Client: Which surface of the target does my nanobody cover? The target is a lipocalin-like domain-containing protein from Chitinophaga.

Target sequence: MRTLILLFAAALMGACSSRSDNNAPGSVPAGTWRVTHFSERGSDETGDFSGYVFTFAANGSATAVKATTSKTGSWSMSSNNTRFNIDFGAKTDANKPLGELTDDWVIISITNNEIKLTDDNTSSAEFLTFGKN

Starting nanobody: QVQLQESGGGLVQPGGSLRLSCAASGRIDSDAVASWFRQAPGKEREFVAVAFWGIDLTFYADSVQGRFTVSRDDAKNTVYLQMNSLKPEDTAVYYCAIEQIGPTAEGGIYWGQGTQVTVSS

Predicted structure:
């Protein structure tokens, strides 16, 4: 009974992909989060996220709540814990500000109180930080 | 509060090199990032390069990849842009920016006044 194993492997990962909701959720400390920094192309846009409270549930569900409005999306981490993927829908003007968070982010660090992310897109300088509430 | 001063710009022939400096006054936390941008006449400001304080992570615009290198000297609170194999298309005013990206950052992005780089034969 040893054989199932390795590719359990496969089972664990089912789908090792870099930009997919298939990634298993990684280790994000429990609690609620807020955006404490967001900038792109040298413009600080942190204020666009004022009042939003975020959760990242173990089942891969992400939520963003502001006043009586809520939006559900998804999150995951790459199997090597170098990427934090967020999907709140398309990056369109109609979906701002939450659509701006949709990306395959590079993890700078994750701690009990902070999730620091950057985008390695060579045409922008994007930085995103969540602080724990 | 951080104040930034760029220097090292000038006139250089194609294929030449320049090293730009960005000296920062004031406190720079380990959560800071330093970026270089440039703006040519009649064009929008564009990203050039970024370096993180405290970790070994840098990114470059495609147009400068392999020719430019960003670095920092923590003791001097200074960020550098080494620009090699310069082309006329690199002619622009170069700006440095410092921003704090941690959850306790004072906010905002601090900009220098810019330094002119002109590449012409």
């Amino acid at each position: 009974m040893r054989t199932l194993i390795l590719l359990f492997a496969a089972a664990l990962m089912g789908a090792c992909s870099s930009r997919s909701d298939n990634n298993a959720p990684g280790s994000v400390p429990a609690g609620t989060w807020r955006v404490t920094h967001f900038s792109e192309r040298g413009s600080d846009e942190t204020g666009d996220f004022s009042g939003y409270v975020f959760t990242f549930a173990a089942n891969g569900s992400a939520t963003a709540v502001k006043a009586t409005t809520s939006k559900t999306g998804s999150w995951s981490m790459s199997s090597n814990n170098t990427r934090f993927n967020i999907d709140f829908g398309a990056k369109t003007d109609a979906n701002k500000p939450l659509g701006e968070l949709t990306d395959d982010w590079v993890i700078i660090s994750i701690t009990n109180n902070e999730i620091k992310l950057t985008d390695d897109n060579t045409s922008s300088a994007e930085f995103l930080t969540f602080g724990k509430n | 509060q951080v104040q930034l001063q760029e220097s090292g710009g000038g006139l250089v022939q194609p294929g030449g090199s320049l090293r730009l400096s960005c000296a920062a006054s004031g406190r720079i936390d380990s959560d800071a990032v330093a970026s270089w941008f440039r703006q040519a006449p009649g064009k929008e400001r564009e990203f050039v390069a970024v370096a993180f304080w405290g970790i070994d992570l840098t990114f470059y615009a495609d147009s400068v990849q392999g020719r430019f290198t960003v670095s920092r000297d923590d003791a001097k609170n200074t960020v550098y842009l080494q620009m090699n194999s310069l082309k006329p298309e690199d002619t622009a005013v170069y700006y440095c920016a410092i921003e704090q990206i941690g959850p306790t950052a004072e906010g905002g992005i601090y900009w220098g006044q810019g330094t002119q780089v002109t590449v012409s034969s």

Consultant: It covers several strands, including the target's H37, K116, T118 and F127, and the loops around G42 and T122. Numbering is sequential along each chain, with no antibody scheme. Structures and mutation effects alike are computed, not measured. Each step is compared with the template, the best design so far.

Client: Does F to S at position 59 reduce the binder's predicted affinity?

Consultant: Yes, greatly. This CDR2 ring rests against the target's T118 and D120, and serine is probably too small to replace it. The variant has no reliable pose, so the template stays.

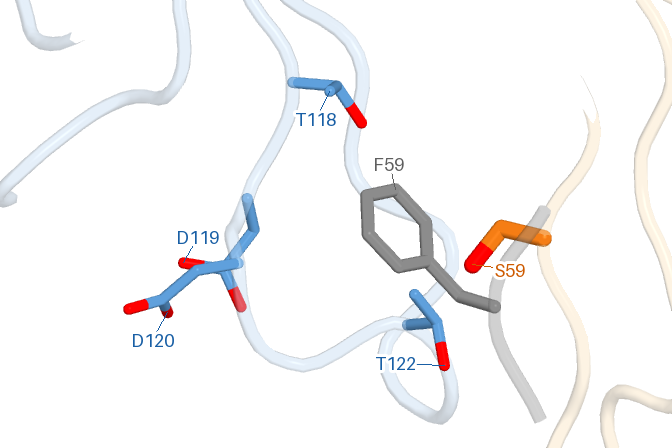
F to S at position 59 near target T118 and D120, with the old side chain gray, the new one orange and target residues blue. Each close-up shows one of several predicted models, with close polar atoms joined by dashes; some don't hold up in repeat predictions, and the text doesn't count them.

Client: Does P to A at position 103 sacrifice binding strength?

Consultant: No, predicted strength improves, making this the template. In CDR3, alanine keeps proline's contact with the target's E114 and adds a backbone hydrogen bond to it, plausibly because alanine has the backbone NH that proline lacks.

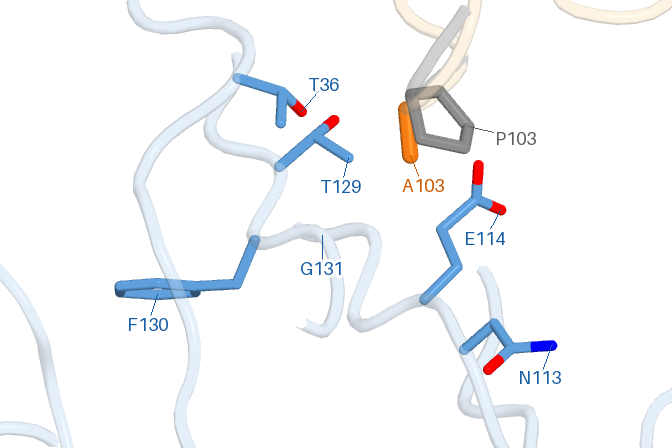
P to A at position 103 near target T36 and E114, with the old binder overlaid on the new pose.

Client: With D to N at position 31 and Q to N at position 100, is binding predicted to be stronger?

Consultant: Yes, it appears stronger, and both carry forward. In CDR1, N31 trades a salt bridge with the target's K116 for a hydrogen bond and removes a negative charge near its E114. In CDR3, N100 keeps the backbone hydrogen bond to target H37. Framework F47 also gains contact with target S124. Neither mutation can take sole credit.

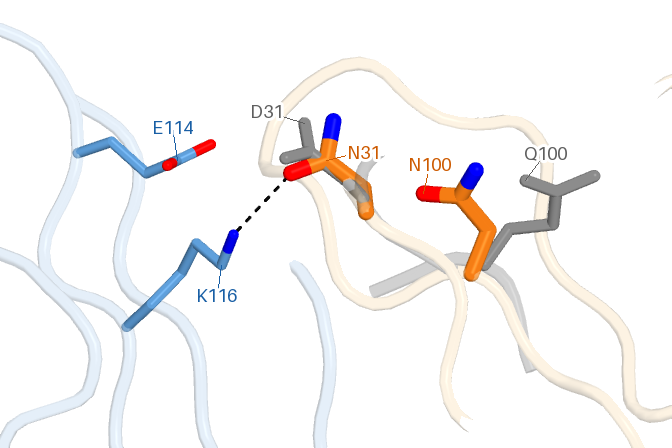
D to N at position 31 and Q to N at position 100, with target E114 and K116.

Client: Tighter or looser after F to I at position 52 and E to D at position 99?

Consultant: Much looser in the prediction, with no dependable pose, so both are dropped. F52 in CDR2 covers the target's I108, T118 and F127, while E99 in CDR3 hydrogen-bonds to its H37 and S39. Both replacements are smaller and may fall short of those partners.

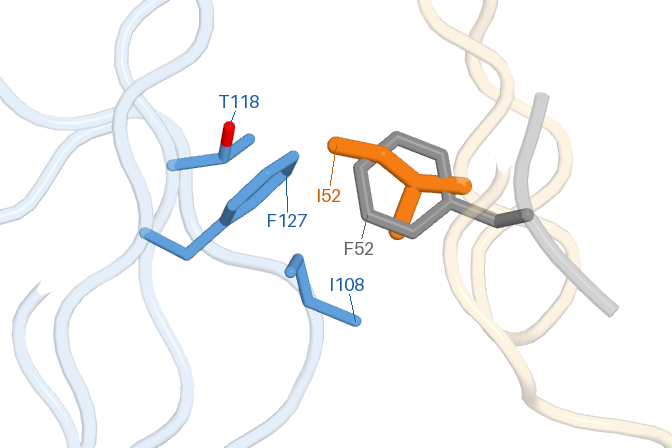
F to I at position 52, overlaid on the earlier pose near target I108, T118 and F127.

Client: Do V to I at position 50 and G to Y at position 102 make this a weaker binder?

Consultant: Yes, far weaker as modelled, and neither is kept. V50 in CDR2 sits against the target's F127, and G102 in CDR3 grazes its T36, E114 and T129. Either larger residue might crowd the interface, but no convincing pose emerges to show which.

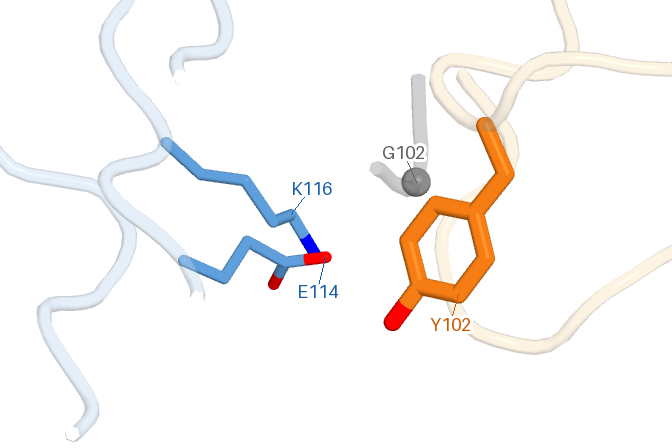
G to Y at position 102, overlaid on the earlier pose near target E114 and K116.

Client: Does A to T at position 32 reduce affinity?

Consultant: No, it raises predicted affinity and joins the template. Neither residue at this CDR1 position touches the target consistently, so direct contacts don't explain it. The binder's I55 now meets target I108, which suggests an indirect adjustment of the loops.

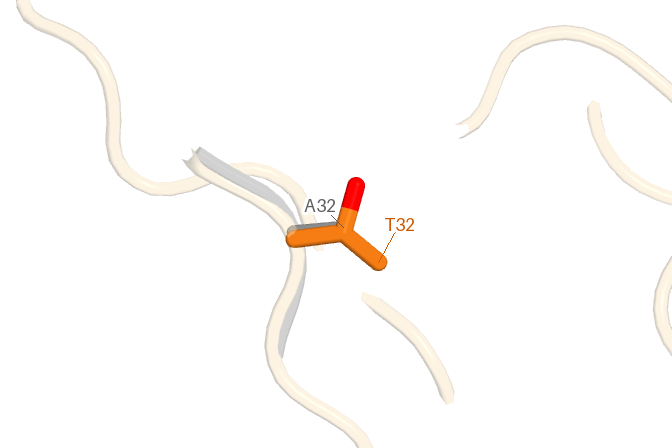
A to T at position 32, with no target residue close enough to draw.

Client: Is strength sacrificed by N to L at position 31, L to M at position 57 and I to M at position 109?

Consultant: Yes, predicted strength falls sharply, and the template stays. Leucine cannot make N31's hydrogen bond to target K116. L57 in CDR2 only brushes target T118, while I109 in CDR3 fits against the target's G42, S43 and D44. With the new pose uncertain, the cause stays open.

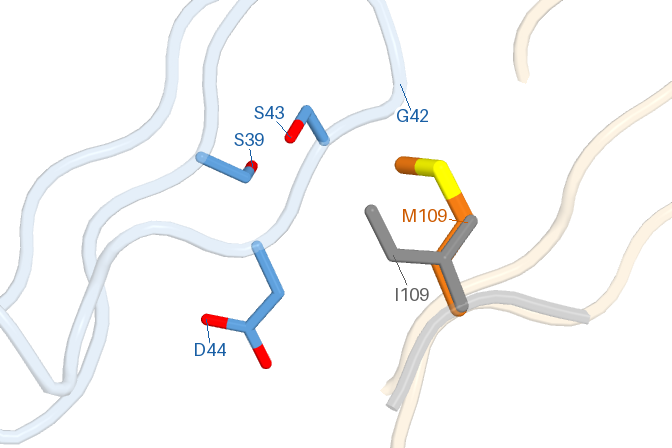
I to M at position 109, overlaid on the earlier pose near target G42, S43 and D44.

Client: Is the variant with G to A at position 107 predicted to bind more strongly?

Consultant: No, it appears comparable and isn't adopted. Both residues only skim the target's D44 from CDR3, so the methyl seems to add little. Framework R45 loses a hydrogen bond to the backbone of target R41, at no evident cost.

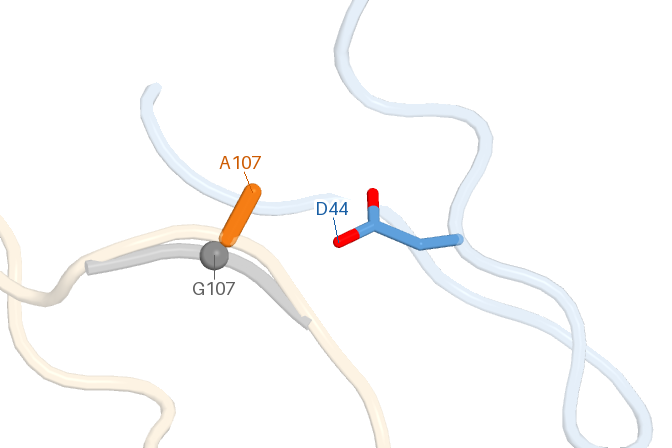
G to A at position 107 near target D44.

Client: Tighter or looser after G to S at position 102?

Consultant: Neither, really, in the prediction, so glycine stays. Serine adds target K116 to the faint contacts with T36, E114 and T129, while framework F37 loses contact with target A125. A small side chain seems tolerated here without gripping anything.

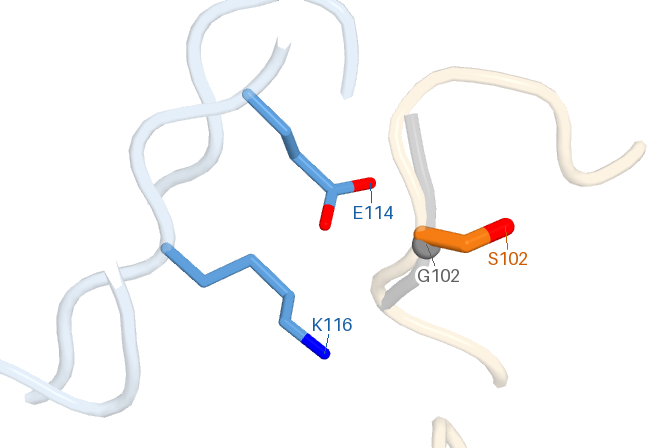
G to S at position 102 near target E114 and K116.

Client: Do F to W at position 52, I to L at position 55 and G to H at position 108 weaken the binder?

Consultant: Yes, it is predicted to be much weaker, and none is retained. W52 keeps the target's I108 and F127 but loses T118, and L55 in CDR2 draws back from target I108. In CDR3, H108 loses glycine's backbone hydrogen bond to target D44, and N100 loses its own to target H37. The cost may be spread across both loops.

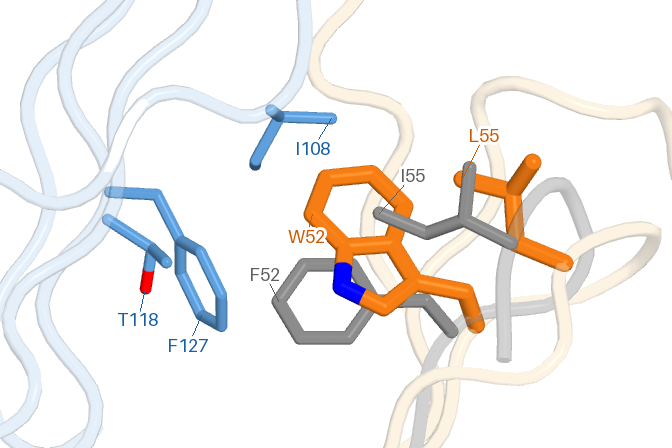
F to W at position 52 and I to L at position 55 near target I108, T118 and F127.

Client: Does F to I at position 52, by itself, reduce affinity?

Consultant: Yes, predicted affinity drops, so F52 stays. Isoleucine reaches the target's I108 and F127 but misses T118, as tryptophan does, suggesting that phenylalanine's shape matters. The loss is milder than with D99 alongside, hinting that D99 also hurts, though the template has since changed.

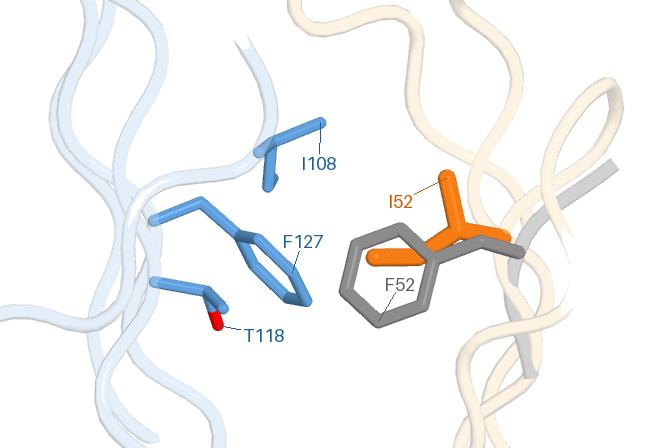
F to I at position 52 near target I108, T118 and F127.

Client: Does going back, N to D at position 31, sacrifice strength?

Consultant: No, predicted strength is preserved, and the template keeps N31. The salt bridge to target K116 returns, along with the like charge near target E114, and the two may offset each other. Binder F37 loses contact with target A125. The earlier paired gain may therefore owe something to N100.

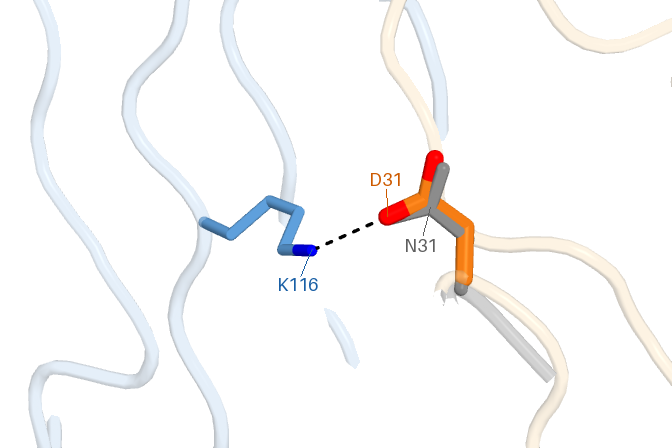
N to D at position 31 near target K116.

Client: Is binding predicted to be stronger with F to L at position 52, G to V at position 108 and I to L at position 109?

Consultant: No, it appears far weaker, and all are discarded. L52 retains only target I108. V108 loses the backbone hydrogen bond to target D44, and L109 holds the target's G42 and S43 but not D44. The binder's F47 and I55 also lose contacts. Thinner packing in several places probably contributes.

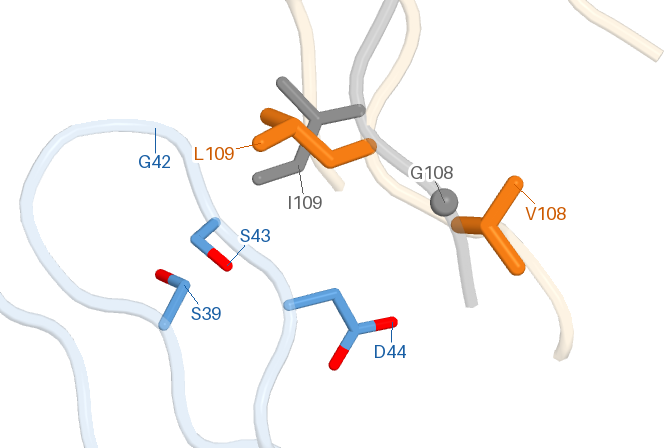
I to L at position 109 and G to V at position 108 near target G42, S43 and D44.

Client: Tighter or looser after T to S at position 104, G to A at position 107 and G to I at position 108?

Consultant: Tighter, as predicted, and all three CDR3 mutations enter the template. A107 now rests on the target's T46 instead of skimming D44. Position 104 has no stable contact before or after, and the binder's I108 makes none, giving up glycine's hydrogen bond to target D44. That bond is apparently dispensable. Since A107 alone changes little, the combination may reshape the loop.

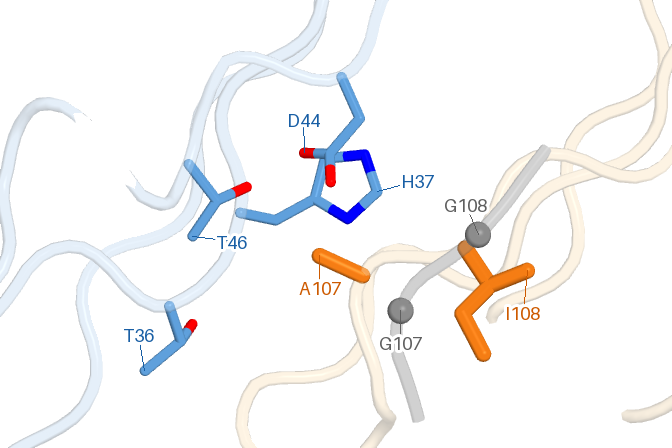
G to A at position 107 and G to I at position 108 near target D44 and T46.

Client: Do S to L at position 35, F to Y at position 59 and E to S at position 99 make a weaker binder?

Consultant: Yes, far weaker in the prediction, with no trustworthy pose, so the template stands. S35 in CDR1 lies just beside the target's A125 and F127, where leucine may not fit. Y59 adds a hydroxyl to the ring that meets target T118 and D120, and S99 probably cannot reach target H37 and S39. Their effects can't be separated.

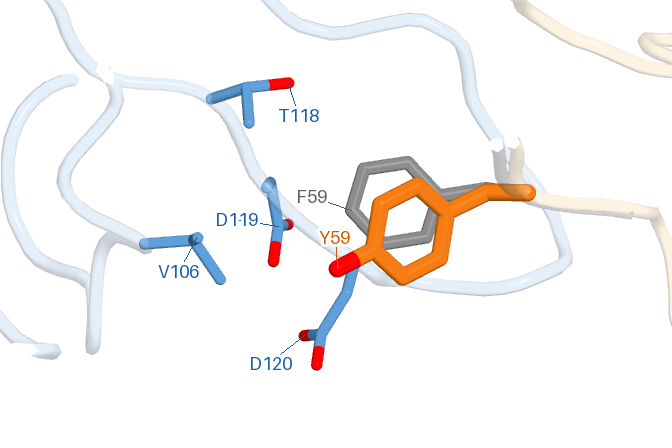
F to Y at position 59, overlaid on the earlier pose near target T118 and D120.

Client: Do F to Y at position 59, E to L at position 99 and I to W at position 109 reduce affinity?

Consultant: Yes, predicted affinity falls steeply, the pose is again unresolved, and none is kept. Leucine cannot form E99's hydrogen bonds to target H37 and S39, and tryptophan may crowd the target's G42 loop. Y59 recurs, but never alone, so its own effect is unknown.

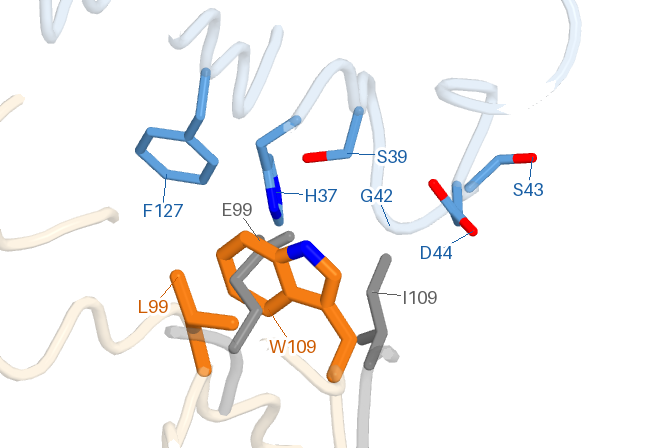
I to W at position 109 and E to L at position 99, overlaid on the earlier pose near target H37, S39 and G42.

Client: Which design is best overall, and what does this target want?

Consultant: The best carries N31, T32, N100, A103, S104, A107 and I108. It is predicted to bind far better than the start, with a confidently modelled interface.

Final sequence: QVQLQESGGGLVQPGGSLRLSCAASGRIDSNTVASWFRQAPGKEREFVAVAFWGIDLTFYADSVQGRFTVSRDDAKNTVYLQMNSLKPEDTAVYYCAIENIGASAEAIIYWGQGTQVTVSS

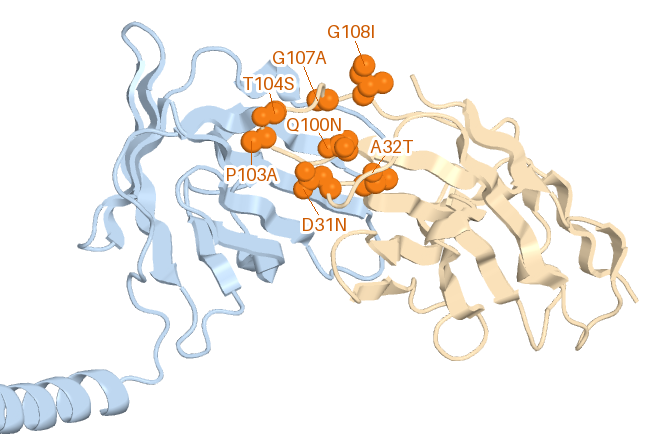
The final complex, with the target pale blue, the binder pale orange and side chains that differ from the start as orange spheres.

Consultant: The predictions favor nonpolar cover of the target's F127 by the binder's V33, V50, F52 and I101, and phenylalanine at 52 and 59 over target T118. Framework F37, F47 and W111, never varied, meet the target's loops.

Along the strands, they favor glutamate at 99 for target H37 and S39, a backbone NH at 103 for target E114, and asparagine or aspartate at 31 for target K116. Isoleucine suits 109, against the target's G42 loop. Positions with little direct contact, such as 32, 104, 107 and 108, offer room for gains, some only in combination.

The clearest things to avoid are serine at 59, isoleucine at 52 and a return to proline at 103. Replacing E99 or I109, or adding bulk at 35, 50 or 102, also looks risky, though that evidence comes only from combined mutations.